# Side-chain swaps in a minibinder against a DUF4031 protein

The target is a DUF4031 domain-containing protein from Betaproteobacteria, possibly a single domain of it: MTVYVDNARIEWQGKFWCHLVADSLSELHSFAILLGLRRSWFQRNASYPHYDITVECREKALLLGAFAGTRVQIITCAKKMKSELLQEALAQECQLCLFL

The starting design is an 82-residue minibinder: QFKLKYLVKALRKKMSSEKKVEQIAMNFYFEGMIVAYDAGDEETSDENAQEVLKDLLMNYGVKSEKEAKEIAKKVIEEVKNQ

The two are predicted to dock like this:
Amino acid sequence: MTVYVDNARIEWQGKFWCHLVADSLSELHSFAILLGLRRSWFQRNASYPHYDITVECREKALLLGAFAGTRVQIITCAKKMKSELLQEALAQECQLCLFL
Amino acid sequence: QFKLKYLVKALRKKMSSEKKVEQIAMNFYFEGMIVAYDAGDEETSDENAQEVLKDLLMNYGVKSEKEAKEIAKKVIEEVKNQ
Repeated sequence: MTVYVDNARIEWQGKFWCHLVADSLSELHSFAILLGLRRSWFQRNASYPHYDITVECREKALLLGAFAGTRVQIITCAKKMKSELLQEALAQECQLCLFL
Repeated sequence: QFKLKYLVKALRKKMSSEKKVEQIAMNFYFEGMIVAYDAGDEETSDENAQEVLKDLLMNYGVKSEKEAKEIAKKVIEEVKNQ
């Protein structure tokens, strides 16, 4: 199980923001609960699923066991979670087809 | 490198929903980094930036791909002139 934060430091509304990703959606959401994030903040409509977190929250994440991710690690996680969302959607469609 | 505040400013001219504008802008930064990596680039090219933004605009409600392409081109050009 691995959760990563990047070091983007995007300035918006008086805060600096970065990204939270993980090896799976389950790991991501479980860790987000530890950080006190709301599930509604999950960026499911982005092309690559993630949470946006402040730099202050990033520091809390590192203390709780997240890793500072390299560019490759962040992108690999983003792609894995995108694939997981697509597989979940396909499985739901297959299940619906079995009941037609 | 695209600055988020200029991207938001340009998007506000094309979209009325502040929530959608902010979500598109934040996601553009993250997704642009991925596209640049896949292309072997350090920074997203103008063509790739326009494509990323076009897809996000369509995900957030712009129905016409032609319109989304036009908006994306104008926004990227405006941000570059900052």

The binder lays its second helix across the site. At one end, the target's strands present Ile10, Trp12 and Trp17, and the binder's first helix also reaches this patch. In the middle lie the target's His19, His50 and a loop running from Gln43 to Pro49. At the other end, a helical stretch of the target presents Arg71, Ile75 and Lys79.

All structures and outcomes here come from prediction rather than measurement. Each variant carries one swap in the binder and is compared with the parent sequence, meaning the best design up to that point.

## 1. Glutamate 22 to glutamine

Glu22, on the binder's second helix, rests against the target's Trp12 and hydrogen-bonds to its Gln13. What is the effect of a swap to glutamine?

Unfavourable: predicted binding suffers greatly, and Glu22 stays. The variant cannot be placed reliably on the target. Glutamine keeps the shape but removes the charge and replaces an oxygen with a hydrogen-bond donor, which may suit this spot poorly.

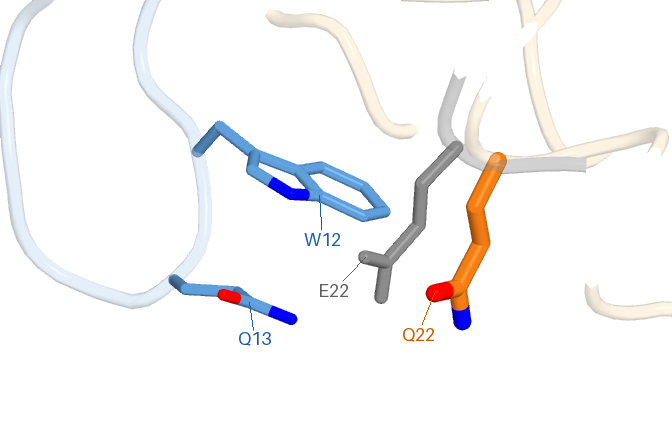
Glutamate 22 to glutamine, with the old side chain in gray, the new one in orange and the target's Trp12 and Gln13 in blue. These views use one predicted model apiece and draw its polar contacts as dashes; some don't hold up in repeat predictions, and the text doesn't count them.

## 2. Leucine 4 to valine

Leu4, on the binder's first helix, touches the target's Ile10 and Trp12. Would you expect valine to loosen the binder's hold?

No, it tightens the predicted hold, and Val4 enters the parent sequence. Valine still meets Trp12 but no longer reaches Ile10. That contact appears dispensable, though its loss does not explain the gain.

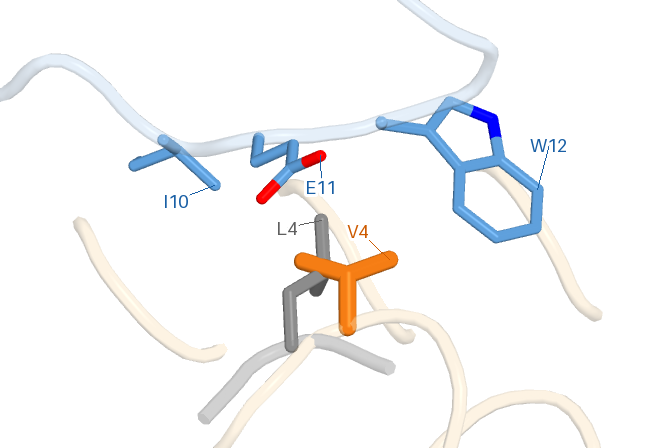
Leucine 4 to valine, beside the target's Ile10, Glu11 and Trp12.

## 3. Asparagine 27 to glycine

The binder's Asn27, on the second helix, hydrogen-bonds to the target's Gln43 and His50 and lies against its Ala46. If we swap in glycine, does the binder hold on any differently?

Yes, it is predicted to lose much of its hold, so Asn27 is kept. No dependable bound arrangement emerges. Glycine has no side chain to make those hydrogen bonds and also tends to destabilise helices, and either could account for the drop.

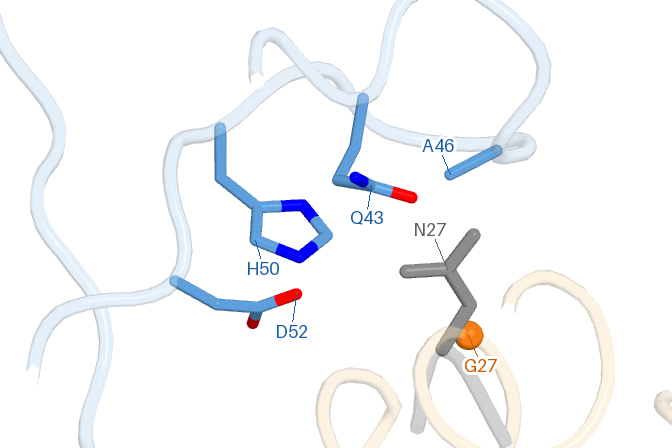
Asparagine 27 to glycine, overlaid on the parent's pose near the target's Gln43, Ala46 and His50.

## 4. Tyrosine 29 to glutamine

Tyr29, on the binder's second helix, leans on the target's Ile10. Is the glutamine variant better, worse or a tie?

Better, by a large predicted margin, and Gln29 is carried forward. Glutamine keeps the Ile10 contact, while the binder's neighbouring Phe30 now reaches the target's Val21. Removing the bulky ring may let the helix settle more snugly.

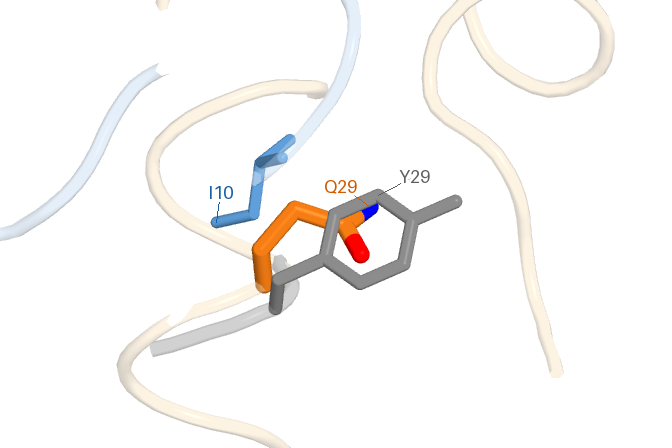
Tyrosine 29 to glutamine, next to the target's Ile10.

## 5. Isoleucine 34 to valine

The binder's Ile34, on the second helix, sits against the target's Tyr48 and Ile75. How does a swap to valine affect binding?

Unfavourably: modelled binding falls sharply, and the parent sequence stands. Valine makes no consistent contact with the target, and the binder sits differently. In this parent, isoleucine's extra carbon may help keep the helix seated.

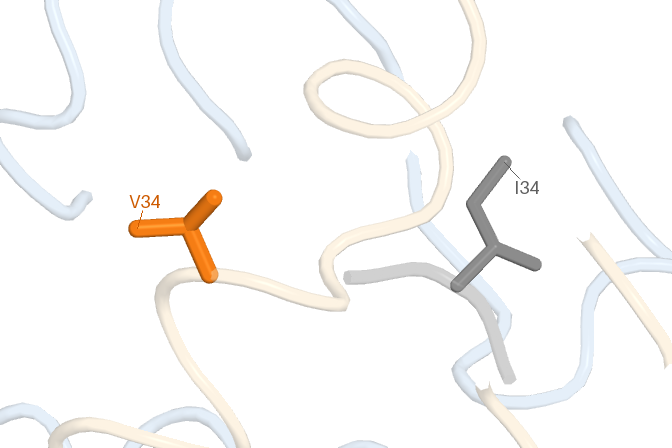
Isoleucine 34 to valine, with the parent overlaid on the variant's pose.

## 6. Lysine 5 to leucine

Lys5, on the binder's first helix, only grazes the target's Trp12. Would you expect leucine to loosen the hold?

Yes, the predicted hold loosens greatly, and Lys5 remains. The variant has no clear placement on the target. So faint a contact cannot explain this, though trading a charged side chain for a greasy one might disturb the binder itself.

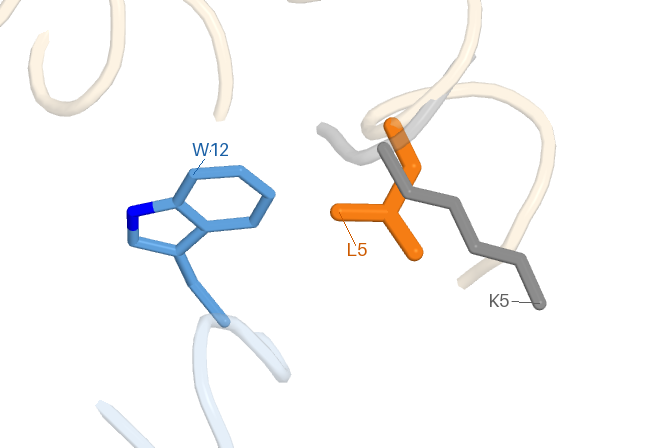
Lysine 5 to leucine, overlaid on the parent's pose beside the target's Trp12.

## 7. Methionine 26 to tyrosine

The binder's Met26, on the second helix, nestles among the target's Ile10, Trp12 and Trp17. With tyrosine swapped in, does the binder hold on any differently?

Yes, its computed hold is far weaker, and the swap is dropped. No trustworthy bound structure results. Methionine can bend to fit between hydrophobic neighbours, whereas a rigid ring tipped with a hydroxyl probably crowds them.

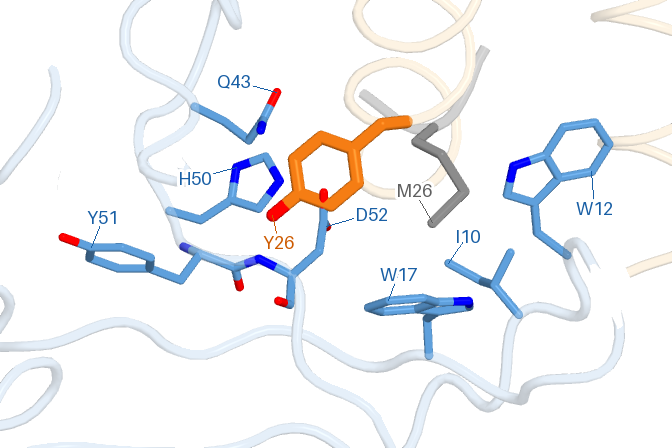
Methionine 26 to tyrosine, overlaid on the parent's pose among target residues including Ile10, Trp12 and Trp17.

## 8. Glutamate 22 to histidine

In the current parent sequence, the binder's Glu22 lies against the target's Trp12. Does the histidine variant rate as better, worse or a tie?

A predicted tie, so Glu22 stays. Histidine both touches Trp12 and hydrogen-bonds to it. Elsewhere, the binder's Met33 gains contact with the target's Arg71, and the binder's Val8 parts from Trp12. A negative charge therefore seems unnecessary here, at least in this parent, and charge alone is a doubtful explanation for the glutamine result.

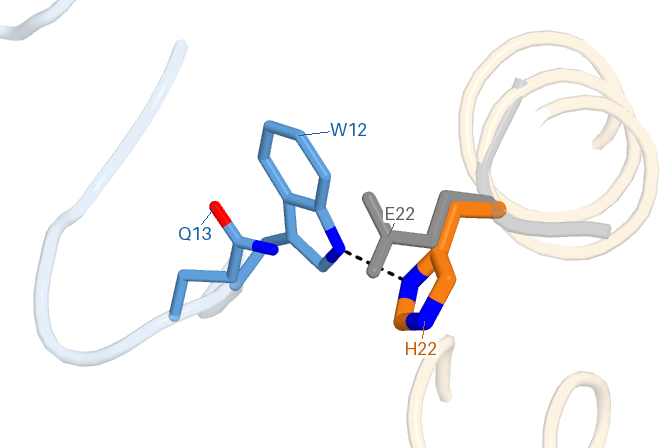
Glutamate 22 to histidine, with the target's Trp12 and Gln13.

## 9. Aspartate 38 to serine

Asp38, late in the binder's second helix, forms a salt bridge with the target's Lys79. What does a swap to serine do to binding?

It is unfavourable: predicted binding suffers badly, and Asp38 is retained. Serine only brushes the target's Ile75 and Lys79. The binder's Glu42 gains a salt bridge to the target's Arg71, while the binder's Tyr37 leaves the target's Val72. Losing the charge pair with Lys79 is the likely cost, which the new pair does not appear to repay.

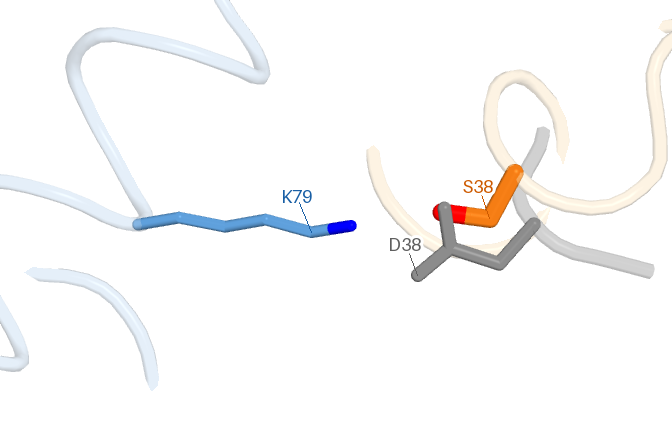
Aspartate 38 to serine, beside the target's Lys79.

## 10. Asparagine 59 to threonine

Asn59, on the binder's third helix, hydrogen-bonds to the backbone of the target's Asn45. Would you expect threonine to loosen the hold?

No, the modelled hold is about the same, and the parent sequence keeps Asn59. Threonine rests on Asn45 without the hydrogen bond, and the binder's Tyr60 loses touch with that residue. The exact contacts at this edge seem to matter little.

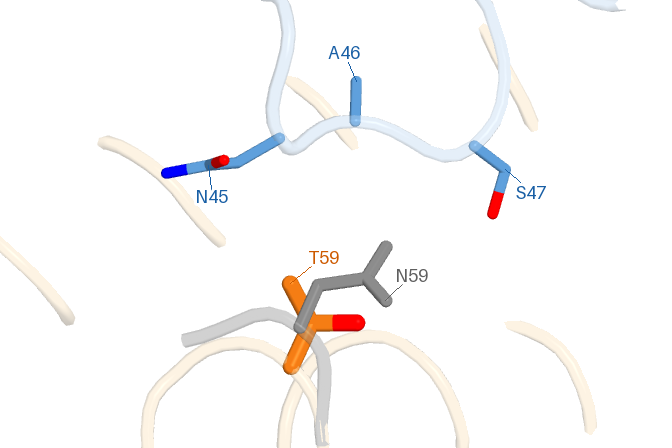
Asparagine 59 to threonine, near the target's Asn45, Ala46 and Ser47.

## 11. Glutamate 31 to aspartate

The binder's Glu31, on the second helix, lies against the target's Ser47 and Tyr48 and hydrogen-bonds to the serine. If we swap in aspartate, does the hold change?

Yes, the binder is predicted to hold on better, and Asp31 joins the parent sequence. Aspartate keeps those contacts and adds hydrogen bonds to the backbone of Ser47 and Tyr48. The binder's Met33 and Leu56 now meet the target's Arg71 and Ala46 respectively, though its Tyr37 leaves the target's Val72. The shorter side chain probably places its carboxylate where the loop's backbone amides can reach it.

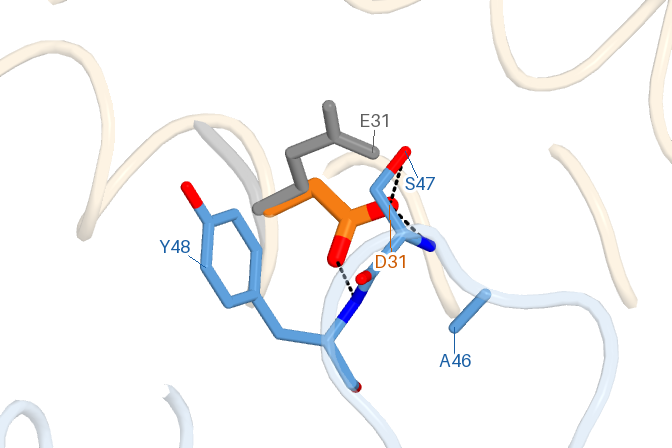
Glutamate 31 to aspartate, with the target's Ala46, Ser47 and Tyr48.

## 12. Tyrosine 37 to leucine

Tyr37, on the binder's second helix, lies across the target's Arg71 and Ile75. Is the leucine variant better, worse or a tie?

A tie in the prediction, so Tyr37 stays. Leucine reaches the same partners, suggesting that a hydrophobic side chain serves without being aromatic. The binder's Asp31 and Ile34 pick up the target's Ala46 and Ala78 respectively, while the binder's Met33 lets go of Arg71 and Ile75.

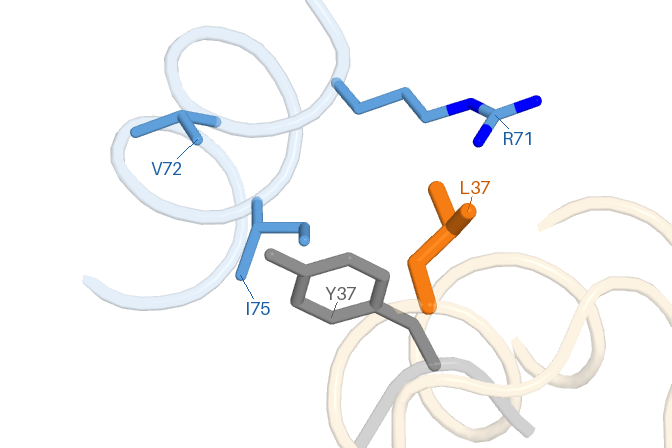
Tyrosine 37 to leucine, near the target's Arg71, Val72 and Ile75.

## 13. Isoleucine 34 to valine, alongside Asp31

The binder's Ile34 still touches the target's Tyr48 and Ile75. What is the effect of valine now that the parent sequence carries Asp31?

Neutral: predicted binding is essentially unaltered, and Ile34 remains. Valine keeps both partners. The binder's Asp31 and Tyr37 gain the target's Ala46 and Val72 respectively, and the backbone of the binder's Asp41 hydrogen-bonds to the target's Arg71. The binder's Met33 loses Arg71 and Ile75.

Only position 31 distinguishes this from variant 5, so aspartate's grip on the target loop may be what makes the smaller side chain tolerable.

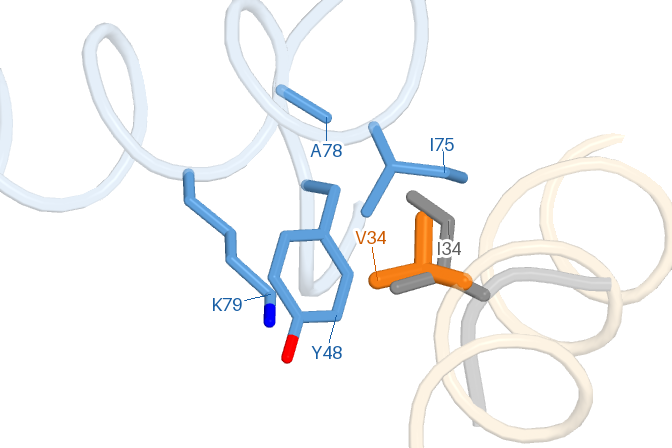
Isoleucine 34 to valine, among the target's Tyr48, Ile75, Ala78 and Lys79.

## 14. Phenylalanine 30 to glutamine

Phe30, midway along the binder's second helix, is surrounded by the target's His19, Val21, Tyr48, His50, Ile74 and Ala78. Would you expect glutamine to loosen the hold?

Yes, the computed hold loosens severely, and Phe30 is kept. The variant finds no convincing seat on the target. This pocket of rings and aliphatic groups probably needs a large nonpolar occupant, a role that a flexible, polar amide fills poorly.

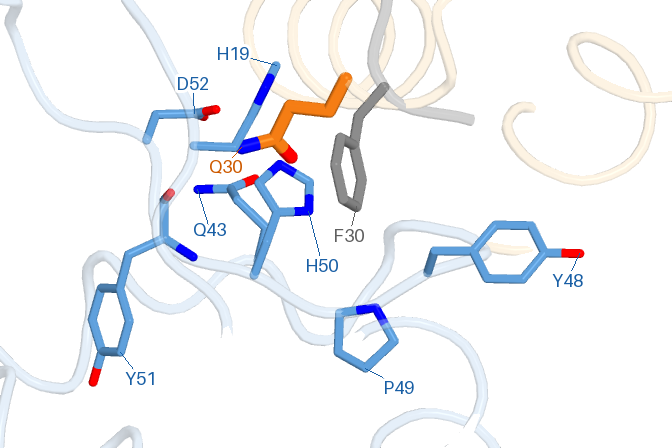
Phenylalanine 30 to glutamine, overlaid on the parent's pose near target residues including His19, Tyr48 and His50.

## 15. Leucine 56 to arginine

Leu56, on the binder's third helix, touches the target's Ala46. If we swap in arginine, does the binder hold on any differently?

Yes, it loses much of its predicted hold, and Leu56 stays. Arginine hydrogen-bonds to the backbone of the target's Asn45 and touches its Ser47, but the binder as a whole shifts. The long, charged side chain may not fit where leucine does, so the new bond could come at the expense of the wider interface.

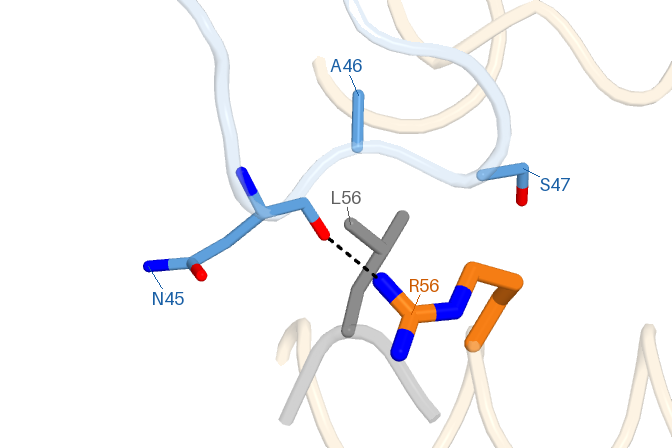
Leucine 56 to arginine, beside the target's Asn45, Ala46 and Ser47.

## 16. Valine 4 to methionine

Val4, on the binder's first helix, rests on the target's Trp12. Does methionine come out better, worse or tied?

Tied, as computed, so Val4 remains. Methionine meets Trp12 too. Since a longer side chain does about as well, small size alone is unlikely to explain valine's advantage over leucine.

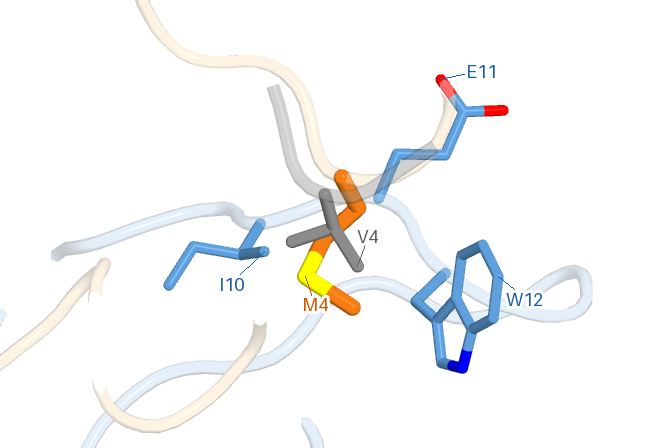
Valine 4 to methionine, with the target's Ile10, Glu11 and Trp12.

## 17. Valine 8 to tryptophan

Val8, a turn further along the binder's first helix, also contacts the target's Trp12. How does a swap to tryptophan affect binding?

Unfavourably: predicted binding suffers heavily, and Val8 is retained. The new ring hardly meets Trp12. The binder's Asn27 also loses its hydrogen bond to the target's His50, and the binder's Met33 parts from the target's Arg71. Variant 8 gives up the Val8 contact at no evident cost, so the likelier cause is bulk that disturbs packing further away.

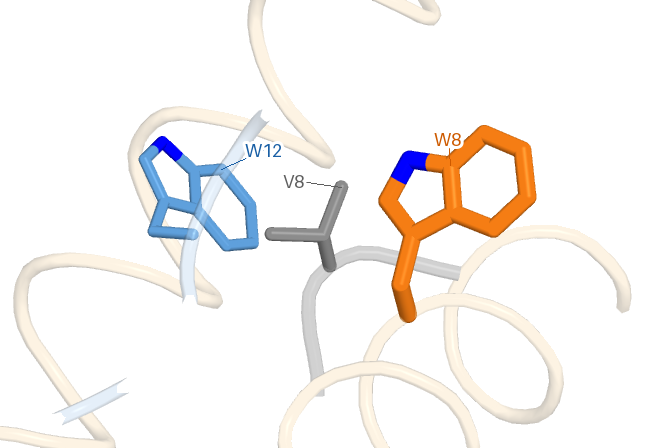
Valine 8 to tryptophan, next to the target's Trp12.

## 18. Tyrosine 60 to phenylalanine

Tyr60, on the binder's third helix, lies against the target's Asn45. Would you expect phenylalanine to loosen the hold?

No, the predicted hold is much the same, and Tyr60 stays. Phenylalanine makes the same contact, which suggests that the hydroxyl adds little.

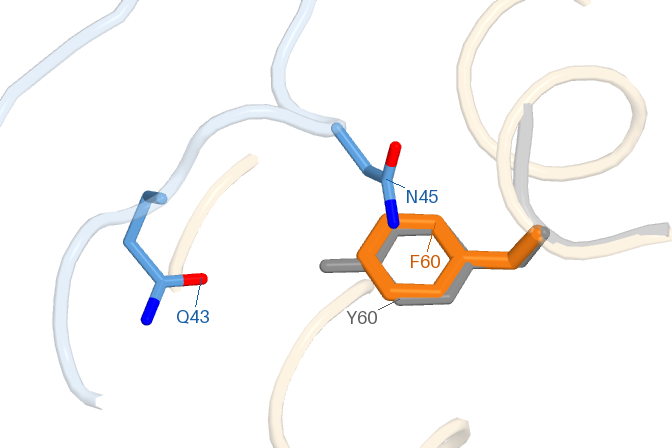
Tyrosine 60 to phenylalanine, near the target's Gln43 and Asn45.

## Which design ranks highest?

The best design combines leucine 4 to valine, tyrosine 29 to glutamine and glutamate 31 to aspartate. It is predicted to bind far better than the start, and its interface is modelled with confidence.

Its sequence is: QFKVKYLVKALRKKMSSEKKVEQIAMNFQFDGMIVAYDAGDEETSDENAQEVLKDLLMNYGVKSEKEAKEIAKKVIEEVKNQ

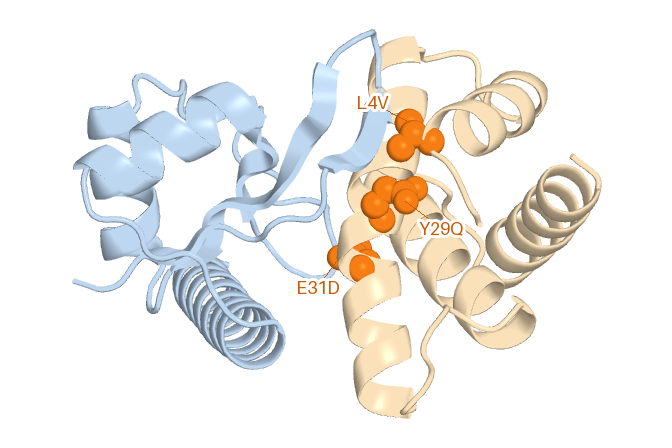
The whole final complex, with the target in pale blue, the binder in pale orange and the side chains that differ from the start as orange spheres.

## What does this target want from a binder?

The predictions favour an interface carried by the binder's second helix. Its nonpolar anchors are an aromatic Phe30 in the pocket around the target's His19, Tyr48 and His50, and a flexible Met26 against the target's Trp12 and Trp17. Its polar anchors are the amide of Asn27 at the target's Gln43 and His50, the short carboxylate of Asp31 at the backbone of the target's Ser47 and Tyr48, and the negative charge of Asp38 opposite the target's Lys79.

Around these, the predictions prefer glutamine to tyrosine at binder position 29, and valine or methionine at position 4. Isoleucine is the safer choice at 34, since valine matches it only in the parent with Asp31. Histidine at 22, leucine at 37, threonine at 59 and phenylalanine at 60 are each tolerated without clear gain.

The predictions argue against stripping the anchors of their chemistry, and against large rings in place of the binder's Val8 or Met26. They also disfavour arginine at 56, glutamine at 22 and leucine at 5, so even a conservative swap, or one at the fringe of the interface, can be costly.